The target was an EexN family lipoprotein from Enterobacteriaceae. The site was a largely helical surface of mixed hydrophobic and charged side chains, and the binder was an antibody Fv.

Target sequence: MRNSKIVFLFSMVFLVAGCKEETKSVDWWTNHPKEAVDKYKECKKSGSDSENCKNVKRAGLIISDTYPPMNEIYKQEAKELDKKLGTIK

Starting design: VH: EVQLVQSGAEVKKPGESLKISCKGSGYLISLATIGWVRQMPGKGLEWMGMINLFFSDTYYSEKFKVQVTISADKSISTAYLQWSSLKASDTAMYYCAREKWFRIGVLAYWGQGTLVTVSS VL: DIVMTQTPLSLSVTPGQPASISCRSSQSVLNPQGKNMLHWYLQKPGQSPQLLIYEASNRSSGVPDRFSGSGSGTDFTLKISRVEAEDVGVYYCMQGLNFVYTFGQGTKVEIK

Folding the sequences together gives this model.
């Protein structure tokens, strides 16, 4: 019996499984504000629904009061959305 | 000036559906977080849940998670609280409240309340 | 859920006398930014709740300076230095940590 195809498929499965991104908590992102900004930008660009993207969005709401780079991103995005909705005064 | 105006009082029968509203003005709508608070007759305040309009994310207390639906229509600055089948125990005053700008958990602005009465 | 416990549940005060209300949480309400996410509300008879104190010690706009808040972590106090007739109502503490909040049971303040 030739096992070359089975070994190849098994190796492919291991490589894919081994590349999974570690899920970090909302608290982790809150304590790593620079990384949270970078991750949020990645999530917005990709449109990802990953647990990390959900967690970093929530963390961004928490840190926006005290971390200007996140505050500025959220304010600008909110202004753009309000313009689209026609709700700007 | 921030204002929250709720829909009028409701008198309903058990098993009926209901959707009450909270219309906001005087603020940047997409930054708003609108919460709902129940007060049963003669009882204290109970947090039900909220909607963040920026992400359209909803957060429910475990007690209310399967009992109500919280939603919003951003284009008319309105949040909603909704029951698919009312019970007599849903008789209460319902308040909406808005968080202070970028101060999570700080309910600085309150609606006038909507009295819901559910009786045969 | 974080349980909020108020004491006393009822308080009868002579006008001009001080009042003190305690609020204890089942776990710390200190957020990662070092803010105590503990807020105080007053519901006067027949009215909607109104914010008095946010983040343990900050008075909301228009709140008289006879109201003060203090505490950290799990133990918080609201003080009224001289109770007036307009201060009657039910006082609630609320934890606003994370995105699922909880109120205390309320403290009814009356004038005797």
């Amino acid at each position: 019996m030739r096992n070359s195809k089975i070994v190849f498929l098994f190796s492919m499965v291991f490589l894919v499984a081994g590349c999974k991104e570690e899920t970090k908590s909302v608290d982790w992102w809150t304590n790593h504000p620079k990384e949270a900004v970078d991750k949020y930008k990645e999530c917005k660009k990709s449109g990802s629904d990953s647990e990390n993207c959900k967690n970093v969005k929530r963390a961004g709401l928490i840190i926006s009061d005290t971390y200007p780079p996140m505050n500025e991103i959220y304010k600008q995005e909110a202004k753009e959305l309000d313009k689209k909705l026609g709700t700007i005064k | 000036e921030v204002q929250l105006v709720q829909s009028g009082a409701e008198v309903k029968k058990p098993g009926e559906s209901l959707k009450i509203s909270c219309k906001g003005s005087g603020y940047l709508i997409s930054l708003a977080t609108i919460g709902w608070v129940r007060q049963m007759p003669g009882k204290g305040l109970e947090w039900m849940g909220m909607i963040n309009l920026f992400f359209s994310d909803t957060y429910y207390s475990e007690k209310f998670k399967v009992q109500v639906t919280i939603s919003a229509d951003k284009s008319i600055s309105t949040a909603y609280l909704q029951w698919s089948s009312l019970k007599a125990s849903d008789t209460a005053m319902y308040y909406c409240a808005r968080e202070k700008w970028f101060r999570i958990g700080v309910l600085a602005y309150w609606g006038q309340g909507t009295l819901v009465t559910v009786s045969s | 859920d974080i349980v909020m416990t108020q004491t006393p549940l009822s308080l009868s005060v002579t006008p001009g006398q001080p009042a003190s209300i305690s609020c204890r949480s089942s776990q710390s309400v200190l957020n990662p930014q070092g803010k105590n996410m503990l807020h105080w509300y007053l519901q006067k008879p027949g009215q909607s709740p109104q914010l008095l104190i946010y983040e343990a010690s900050n008075r909301s706009s228009g709140v008289p300076d006879r109201f003060s808040g203090s505490g950290s972590g799990t133990d918080f106090t609201l003080k009224i230095s001289r109770v007036e007739a307009e201060d009657v109502g039910v006082y609630y503490c609320m934890q606003g940590l994370n995105f699922v909040y909880t109120f205390g049971q309320g403290t009814k303040v009356e004038i005797k």

All structures and binding effects were model predictions, and experiments might show otherwise. Binder residues carry H: or L: for the heavy or light chain and are numbered sequentially along each chain; target residues have no prefix. Each trial was built on and compared with the best design so far, called the reference.

## Trial 1: L:P32K

L:P32K replaced a CDR-L1 proline that rested against Thr30. Predicted binding stayed about the same, and the change was not kept. The lysine only grazed Asp27, apparently gaining little from the opposite charge.

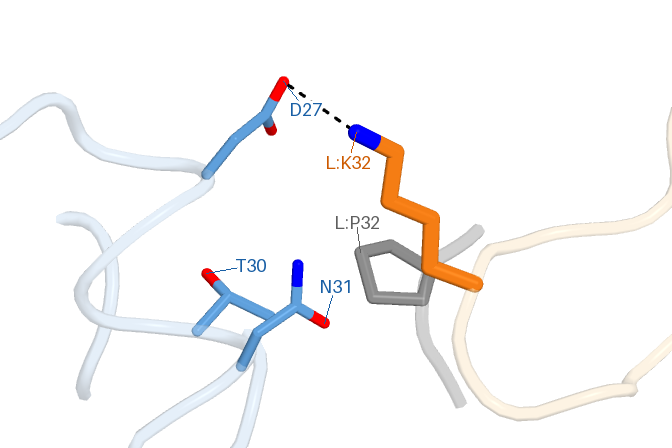
L:P32K near Asp27, Thr30 and Asn31, with the old side chain in gray, the new one in orange and target residues in blue. Only one of the repeated predictions is pictured each time, with dashes for its possible hydrogen bonds; the description keeps to bonds found in a majority of the models.

## Trial 2: L:Q33L

The neighboring glutamine, in light contact with Thr30, Ile62, Ile63 and Thr66, was changed by L:Q33L. This was predicted to boost binding greatly, and the variant became the reference. Leucine packed against Thr30, Ile62 and Ile63, probably because this largely nonpolar patch suited a hydrocarbon side chain better than an amide.

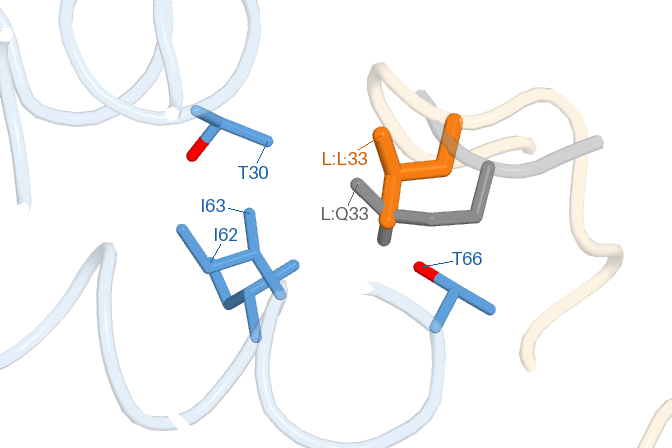
L:Q33L with Thr30, Ile62, Ile63 and Thr66.

## Trial 3: H:Y27R and H:I29K

H:Y27R and H:I29K were made together in CDR-H1. H:Tyr27 had no stable target contact, while H:Ile29 touched Thr87 and hydrogen-bonded to Asp82 through its backbone. The pair gave a large predicted loss and was dropped. H:Arg27 sat near the like-charged Lys79, and H:Lys29 kept the Thr87 contact but not the hydrogen bond. H:Leu28 and H:Ser30 also lost packing. Repulsion and a shifted loop may both have contributed, but neither change was tested alone.

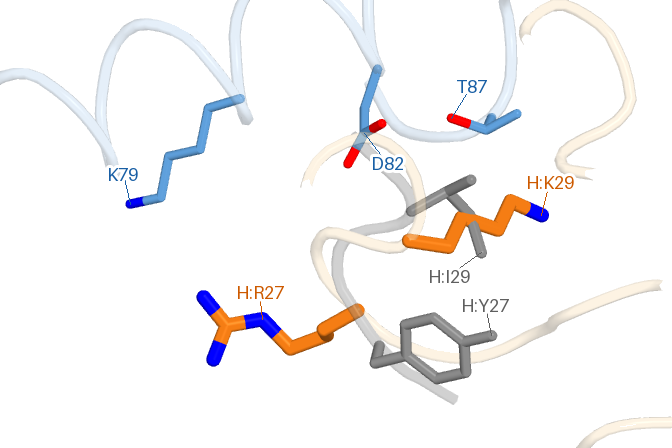
H:Y27R and H:I29K with Lys79, Asp82 and Thr87.

## Trial 4: H:D57E

H:D57E lengthened a CDR-H2 aspartate that had no consistent partner on the target. The change was computed to be about neutral, so the reference stood. Glutamate found no partner either, and H:Tyr59 lost its packing against Arg58 at no evident cost.

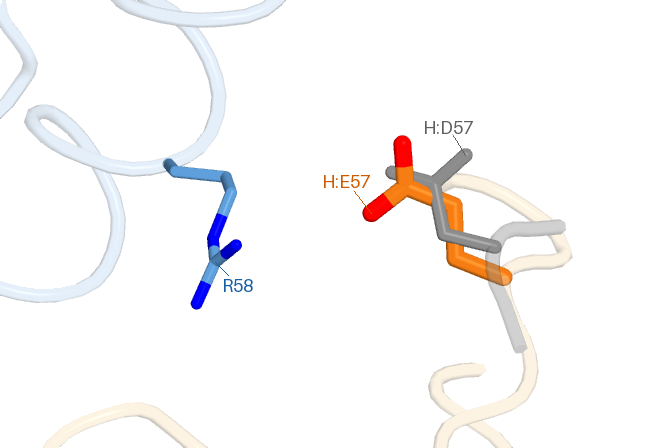
H:D57E with Arg58.

## Trial 5: H:I29V

H:I29V trimmed the isoleucine that contacted Asp82 and Thr87. The variant was predicted to bind about equally well and was not adopted. Valine preserved both the backbone hydrogen bond and the Thr87 contact, suggesting that the extra carbon was dispensable.

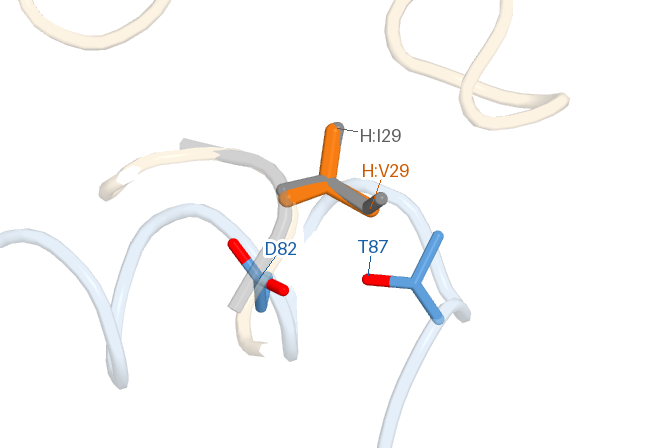
H:I29V with Asp82 and Thr87.

## Trial 6: H:S30I and H:I104A

This trial combined H:S30I with H:I104A. H:Ser30 lay against Ala78 and Leu81 and hydrogen-bonded to Asp82 through both backbone and side chain; H:Ile104, in CDR-H3, contacted Leu61 and Ile62. The variant was predicted to bind far worse and was discarded. It could not be placed reliably on the target. Replacing a small hydrogen-bonding residue with a bulky one, removing hydrophobic surface in CDR-H3, or both could have been responsible.

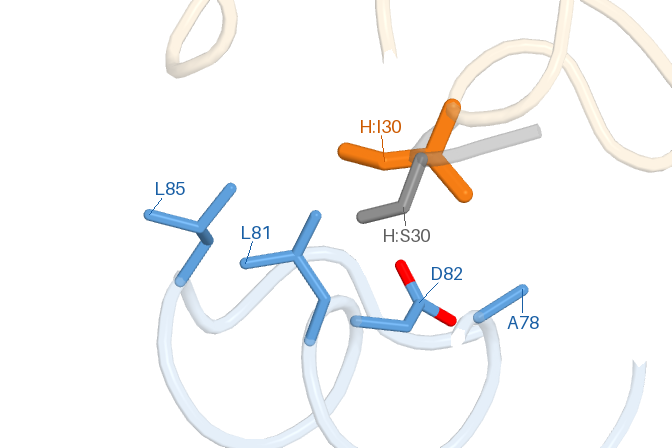
H:S30I with Ala78, Leu81, Asp82 and Leu85.

## Trial 7: H:F55T

In CDR-H2, H:F55T replaced a phenylalanine nestled among Tyr40, Lys57, Leu61 and Tyr74. A large predicted loss followed, leaving the reference in place. The binding pose was uncertain, but threonine was probably too small and polar to fill in for the ring.

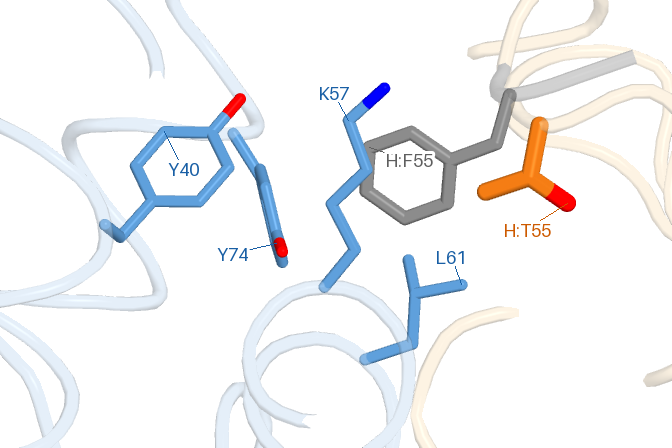
H:F55T with Tyr40, Lys57, Leu61 and Tyr74.

## Trial 8: H:F55R

H:F55R exchanged the same ring, with the same neighbors, for arginine. This was computed to be strongly unfavorable and was not kept. No dependable pose emerged. A positive charge would plausibly fit poorly in a mostly hydrophobic pocket bordered by Lys57.

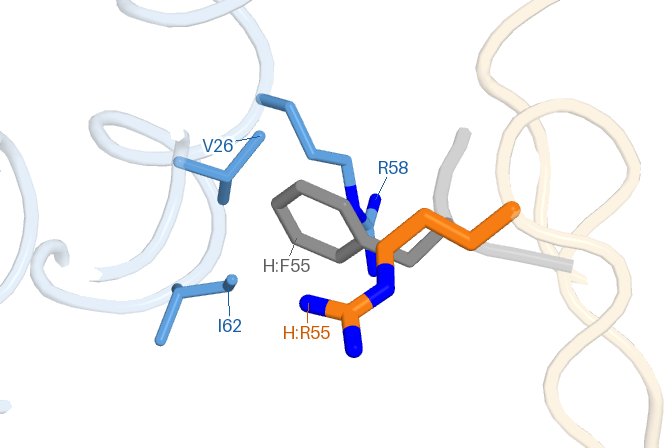
H:F55R with Val26, Arg58 and Ile62, the old binder overlaid on the new pose.

## Trial 9: L:F99Y

L:F99Y added a hydroxyl to the CDR-L3 ring that lay against Arg58, Leu61 and Ile62. It was predicted to diminish binding sharply, and phenylalanine stayed. Tyrosine only brushed those residues, and H:Phe55 lost contact with Tyr40. The hydroxyl may have lacked room or a hydrogen-bond partner, pushing the ring out of position.

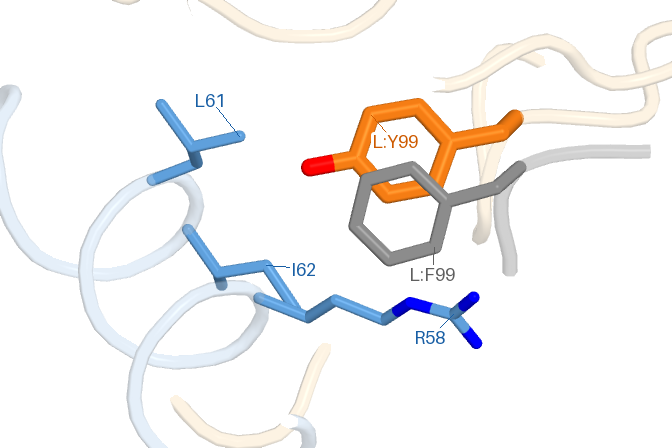
L:F99Y with Arg58, Leu61 and Ile62.

## Trial 10: H:W101L and H:L107Y

CDR-H3 received H:W101L and H:L107Y together. H:Trp101 packed against Lys75, whereas H:Leu107 made no lasting target contact. The result was a predicted gain, and both changes entered the reference. H:Leu101 scarcely reached Lys75, and H:Tyr107 did not engage the target. Elsewhere, H:Leu28 moved from Asp82 and Ile88 to Lys75, H:Phe54 reached Leu81, H:Phe102 reached Leu61, and H:Ile29 left Thr87. The benefit may have come indirectly, from the loops resettling, and could not be assigned to either change.

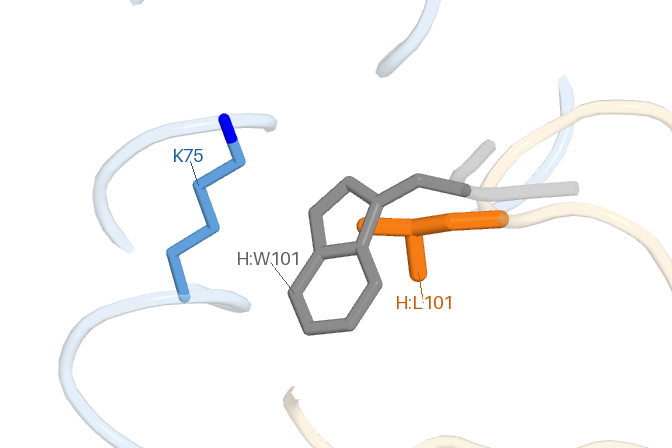
H:W101L with Lys75.

## Trial 11: H:R103K

H:R103K altered a CDR-H3 arginine that packed against Asp65 and formed a salt bridge with it. The variant was predicted to bind better and became the reference. Lysine kept both interactions. Arg58 gained a salt bridge with H:Asp57 and a hydrogen bond with H:Tyr59, while losing a backbone hydrogen bond with L:Asn98. H:Ile29 regained Thr87, but H:Phe102 left Leu61 and L:Phe99 left Val26. The smaller cation perhaps allowed a seating that improved polar pairing around Arg58.

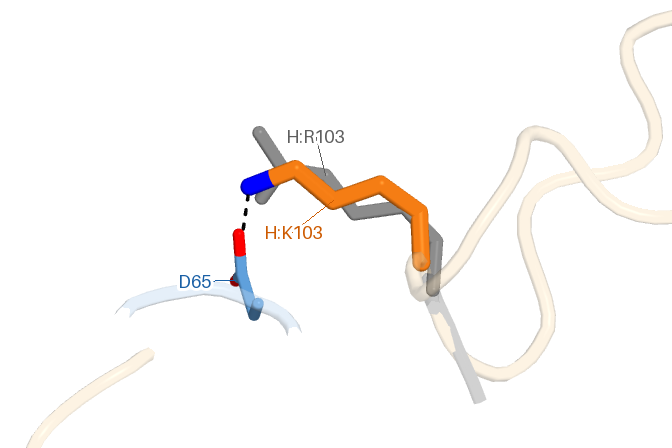
H:R103K with Asp65.

## Trial 12: H:D57E

H:D57E was tried again, now with the aspartate salt-bridged to Arg58. Predicted binding was essentially unchanged, and aspartate was retained. Glutamate held the bridge and added packing against Arg58, suggesting that either acid could serve.

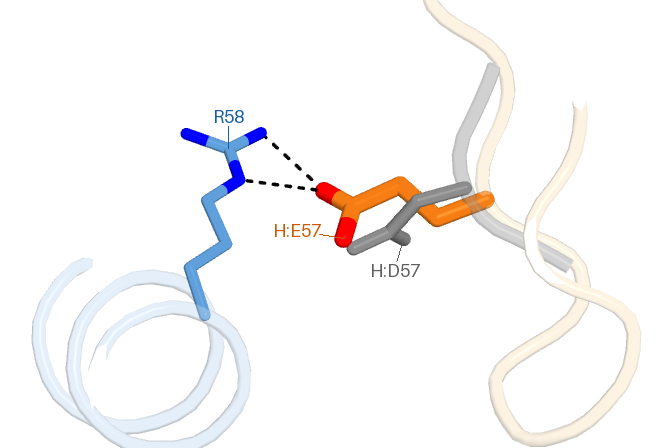
H:D57E alongside Arg58.

## Trial 13: H:F102R

H:F102R replaced a CDR-H3 ring surrounded by Ser64, Asp65, Asn71, Tyr74 and Lys75. The change was computed to be highly unfavorable and was dropped. Arginine touched only Asp65, without a salt bridge, and H:Leu28 shifted from Lys75 back to Asp82 and Ile88. The flexible, charged side chain apparently could not reproduce the ring's broad packing.

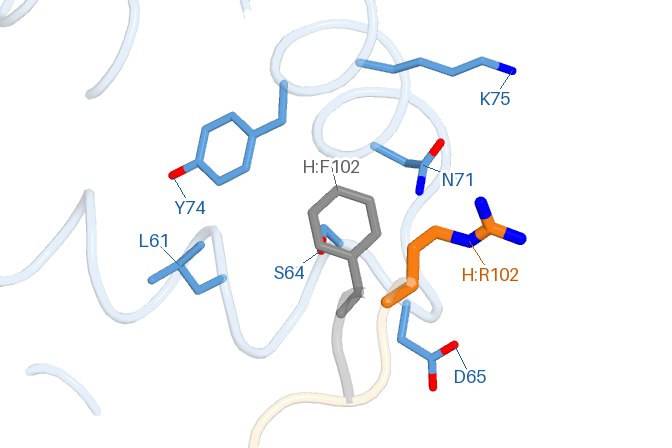
H:F102R with Leu61, Ser64, Asp65, Asn71, Tyr74 and Lys75.

## Trial 14: H:F55H

H:F55H put histidine where phenylalanine contacted Tyr40, Lys57, Leu61 and Tyr74. It was predicted to diminish binding, so the reference stood. Histidine kept those contacts and hydrogen-bonded to Tyr74, but the salt bridge from H:Asp57 to Arg58 disappeared and other packing shifted. Its ring shape may explain why it cost less than threonine or arginine, and its polarity why it still fell short.

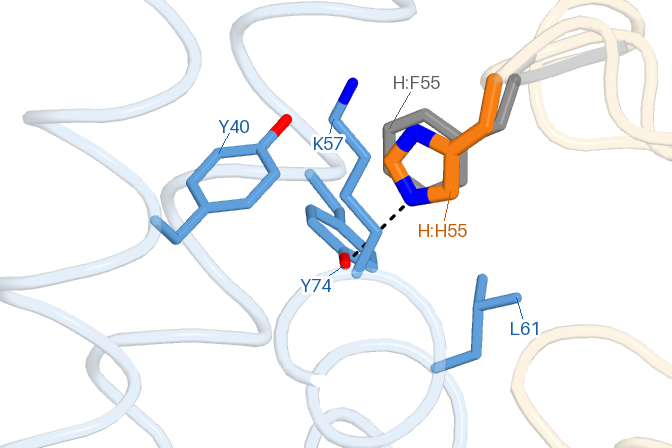
H:F55H with Tyr40, Lys57, Leu61 and Tyr74.

## Trial 15: H:L28Y

H:L28Y enlarged a CDR-H1 leucine lying against Lys75 and Lys79. No clear gain or loss was predicted, and leucine stayed. Tyrosine contacted the same lysines, while H:Ile29 lost its Asp82 hydrogen bond and Thr87 contact, implying that neither was essential here.

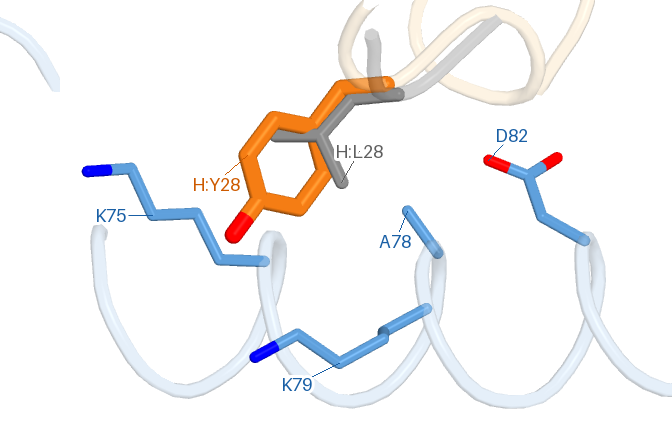
H:L28Y with Lys75, Ala78, Lys79 and Asp82.

## Trial 16: H:F54L

H:F54L changed the CDR-H2 ring that covered Glu77, Ala78 and Leu81. The variant was predicted to bind much like the reference and did not replace it. Leucine only skimmed Glu77 and Leu81, while H:Ile104 gained contact with Leu61. This ring seemed to matter less than its neighbor H:Phe55.

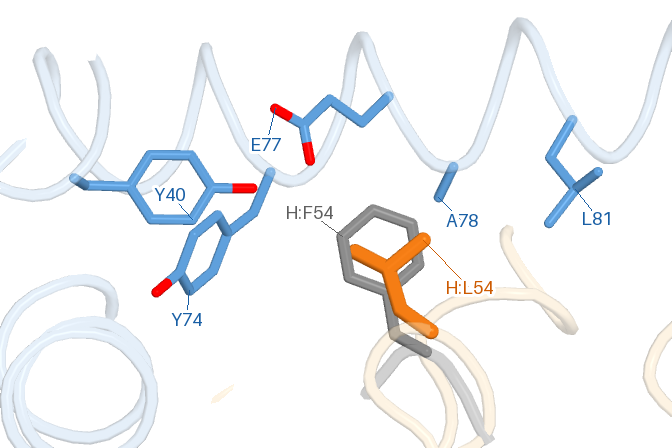
H:F54L with Tyr40, Tyr74, Glu77, Ala78 and Leu81.

## Trial 17: H:F55V

H:F55V substituted valine for the ring held between Tyr40, Lys57, Leu61 and Tyr74. The outcome was a predicted loss, and the change was set aside. Valine reached Lys57 and Leu61 but neither tyrosine. H:Phe54 picked up contacts with Lys57 and Tyr74, perhaps compensating in part. The pocket thus appeared to need size as well as hydrophobicity.

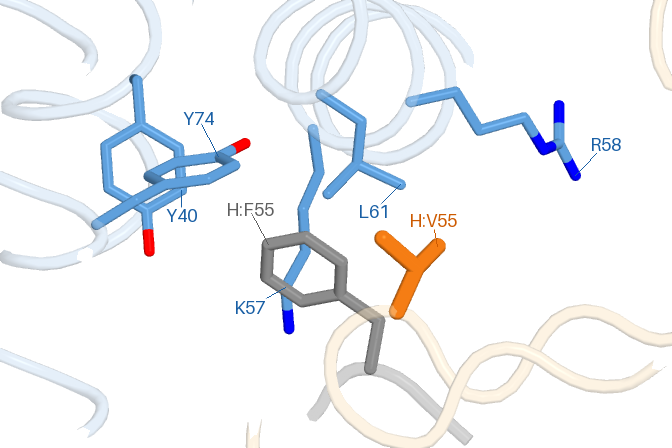
H:F55V with Tyr40, Lys57, Arg58, Leu61 and Tyr74.

## Trial 18: H:I29N and H:L31E

H:I29N was paired with H:L31E. H:Ile29 contacted Asp82 and Thr87, and H:Leu31 rested on Tyr74 and Ala78. Together they were predicted to diminish binding greatly and were not kept. H:Asn29 made only glancing contact with Asp82 and Leu85, as did H:Glu31 with Lys75. H:Leu28 lost its packing against both lysines, and H:Asp57 switched from Arg58 to Lys57. Polar residues probably loosened the fit of CDR-H1, although the two effects could not be separated.

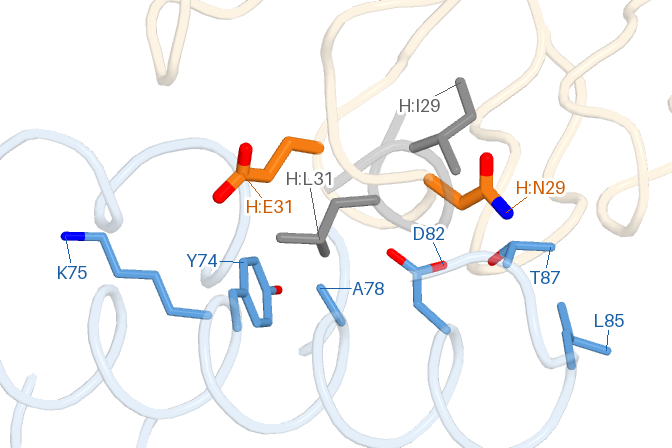
H:I29N and H:L31E with Tyr74, Lys75, Ala78, Asp82, Leu85 and Thr87.

## Resulting design and target preferences

The best design was that of trial 11, carrying L:Q33L, H:W101L, H:R103K and H:L107Y. It was predicted to bind far better than the start, and its interface was modelled with confidence.

Final design: VH: EVQLVQSGAEVKKPGESLKISCKGSGYLISLATIGWVRQMPGKGLEWMGMINLFFSDTYYSEKFKVQVTISADKSISTAYLQWSSLKASDTAMYYCAREKLFKIGVYAYWGQGTLVTVSS VL: DIVMTQTPLSLSVTPGQPASISCRSSQSVLNPLGKNMLHWYLQKPGQSPQLLIYEASNRSSGVPDRFSGSGSGTDFTLKISRVEAEDVGVYYCMQGLNFVYTFGQGTKVEIK

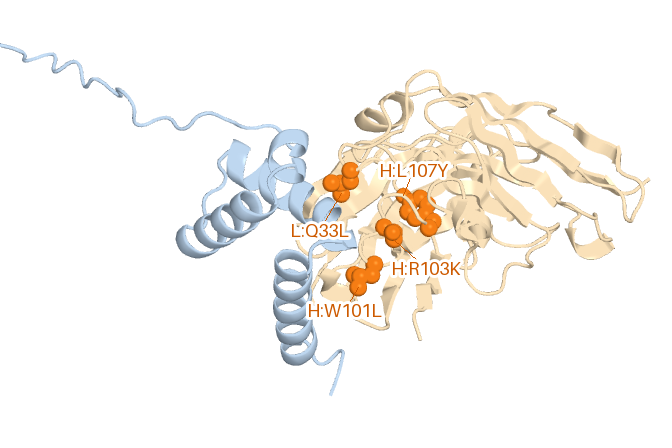
The final complex, with the target in pale blue, the binder in pale orange and side chains that differ from the start as orange spheres.

The predictions favored well-fitted nonpolar side chains at the main contacts: H:Phe55 among Tyr40, Lys57, Leu61 and Tyr74; H:Phe102 against Ser64, Asn71, Tyr74 and their neighbors; L:Phe99 on Arg58 and Ile62; and L:Leu33 on Thr30 and Ile62. Around these, the preferred design matched the target's charges. Asp65 paired with L:Lys35 and H:Lys103, where lysine was favored over arginine, and Arg58 paired with H:Asp57, where glutamate served about as well.

In CDR-H1, the favored arrangement had H:Ser30 hydrogen-bonded to Asp82 between the hydrophobic H:Ile29 and H:Leu31, although the evidence came mainly from paired changes. H:Leu101 and H:Tyr107 were likewise supported only as a pair. There was latitude for L:P32K, H:L28Y, H:I29V and H:F54L.

The predictions argued against smaller or more polar replacements for H:Phe55, arginine in place of H:Phe102, a hydroxyl on L:Phe99, and the tested combinations that put charged or polar residues into CDR-H1 or enlarged H:Ser30 while shortening H:Ile104.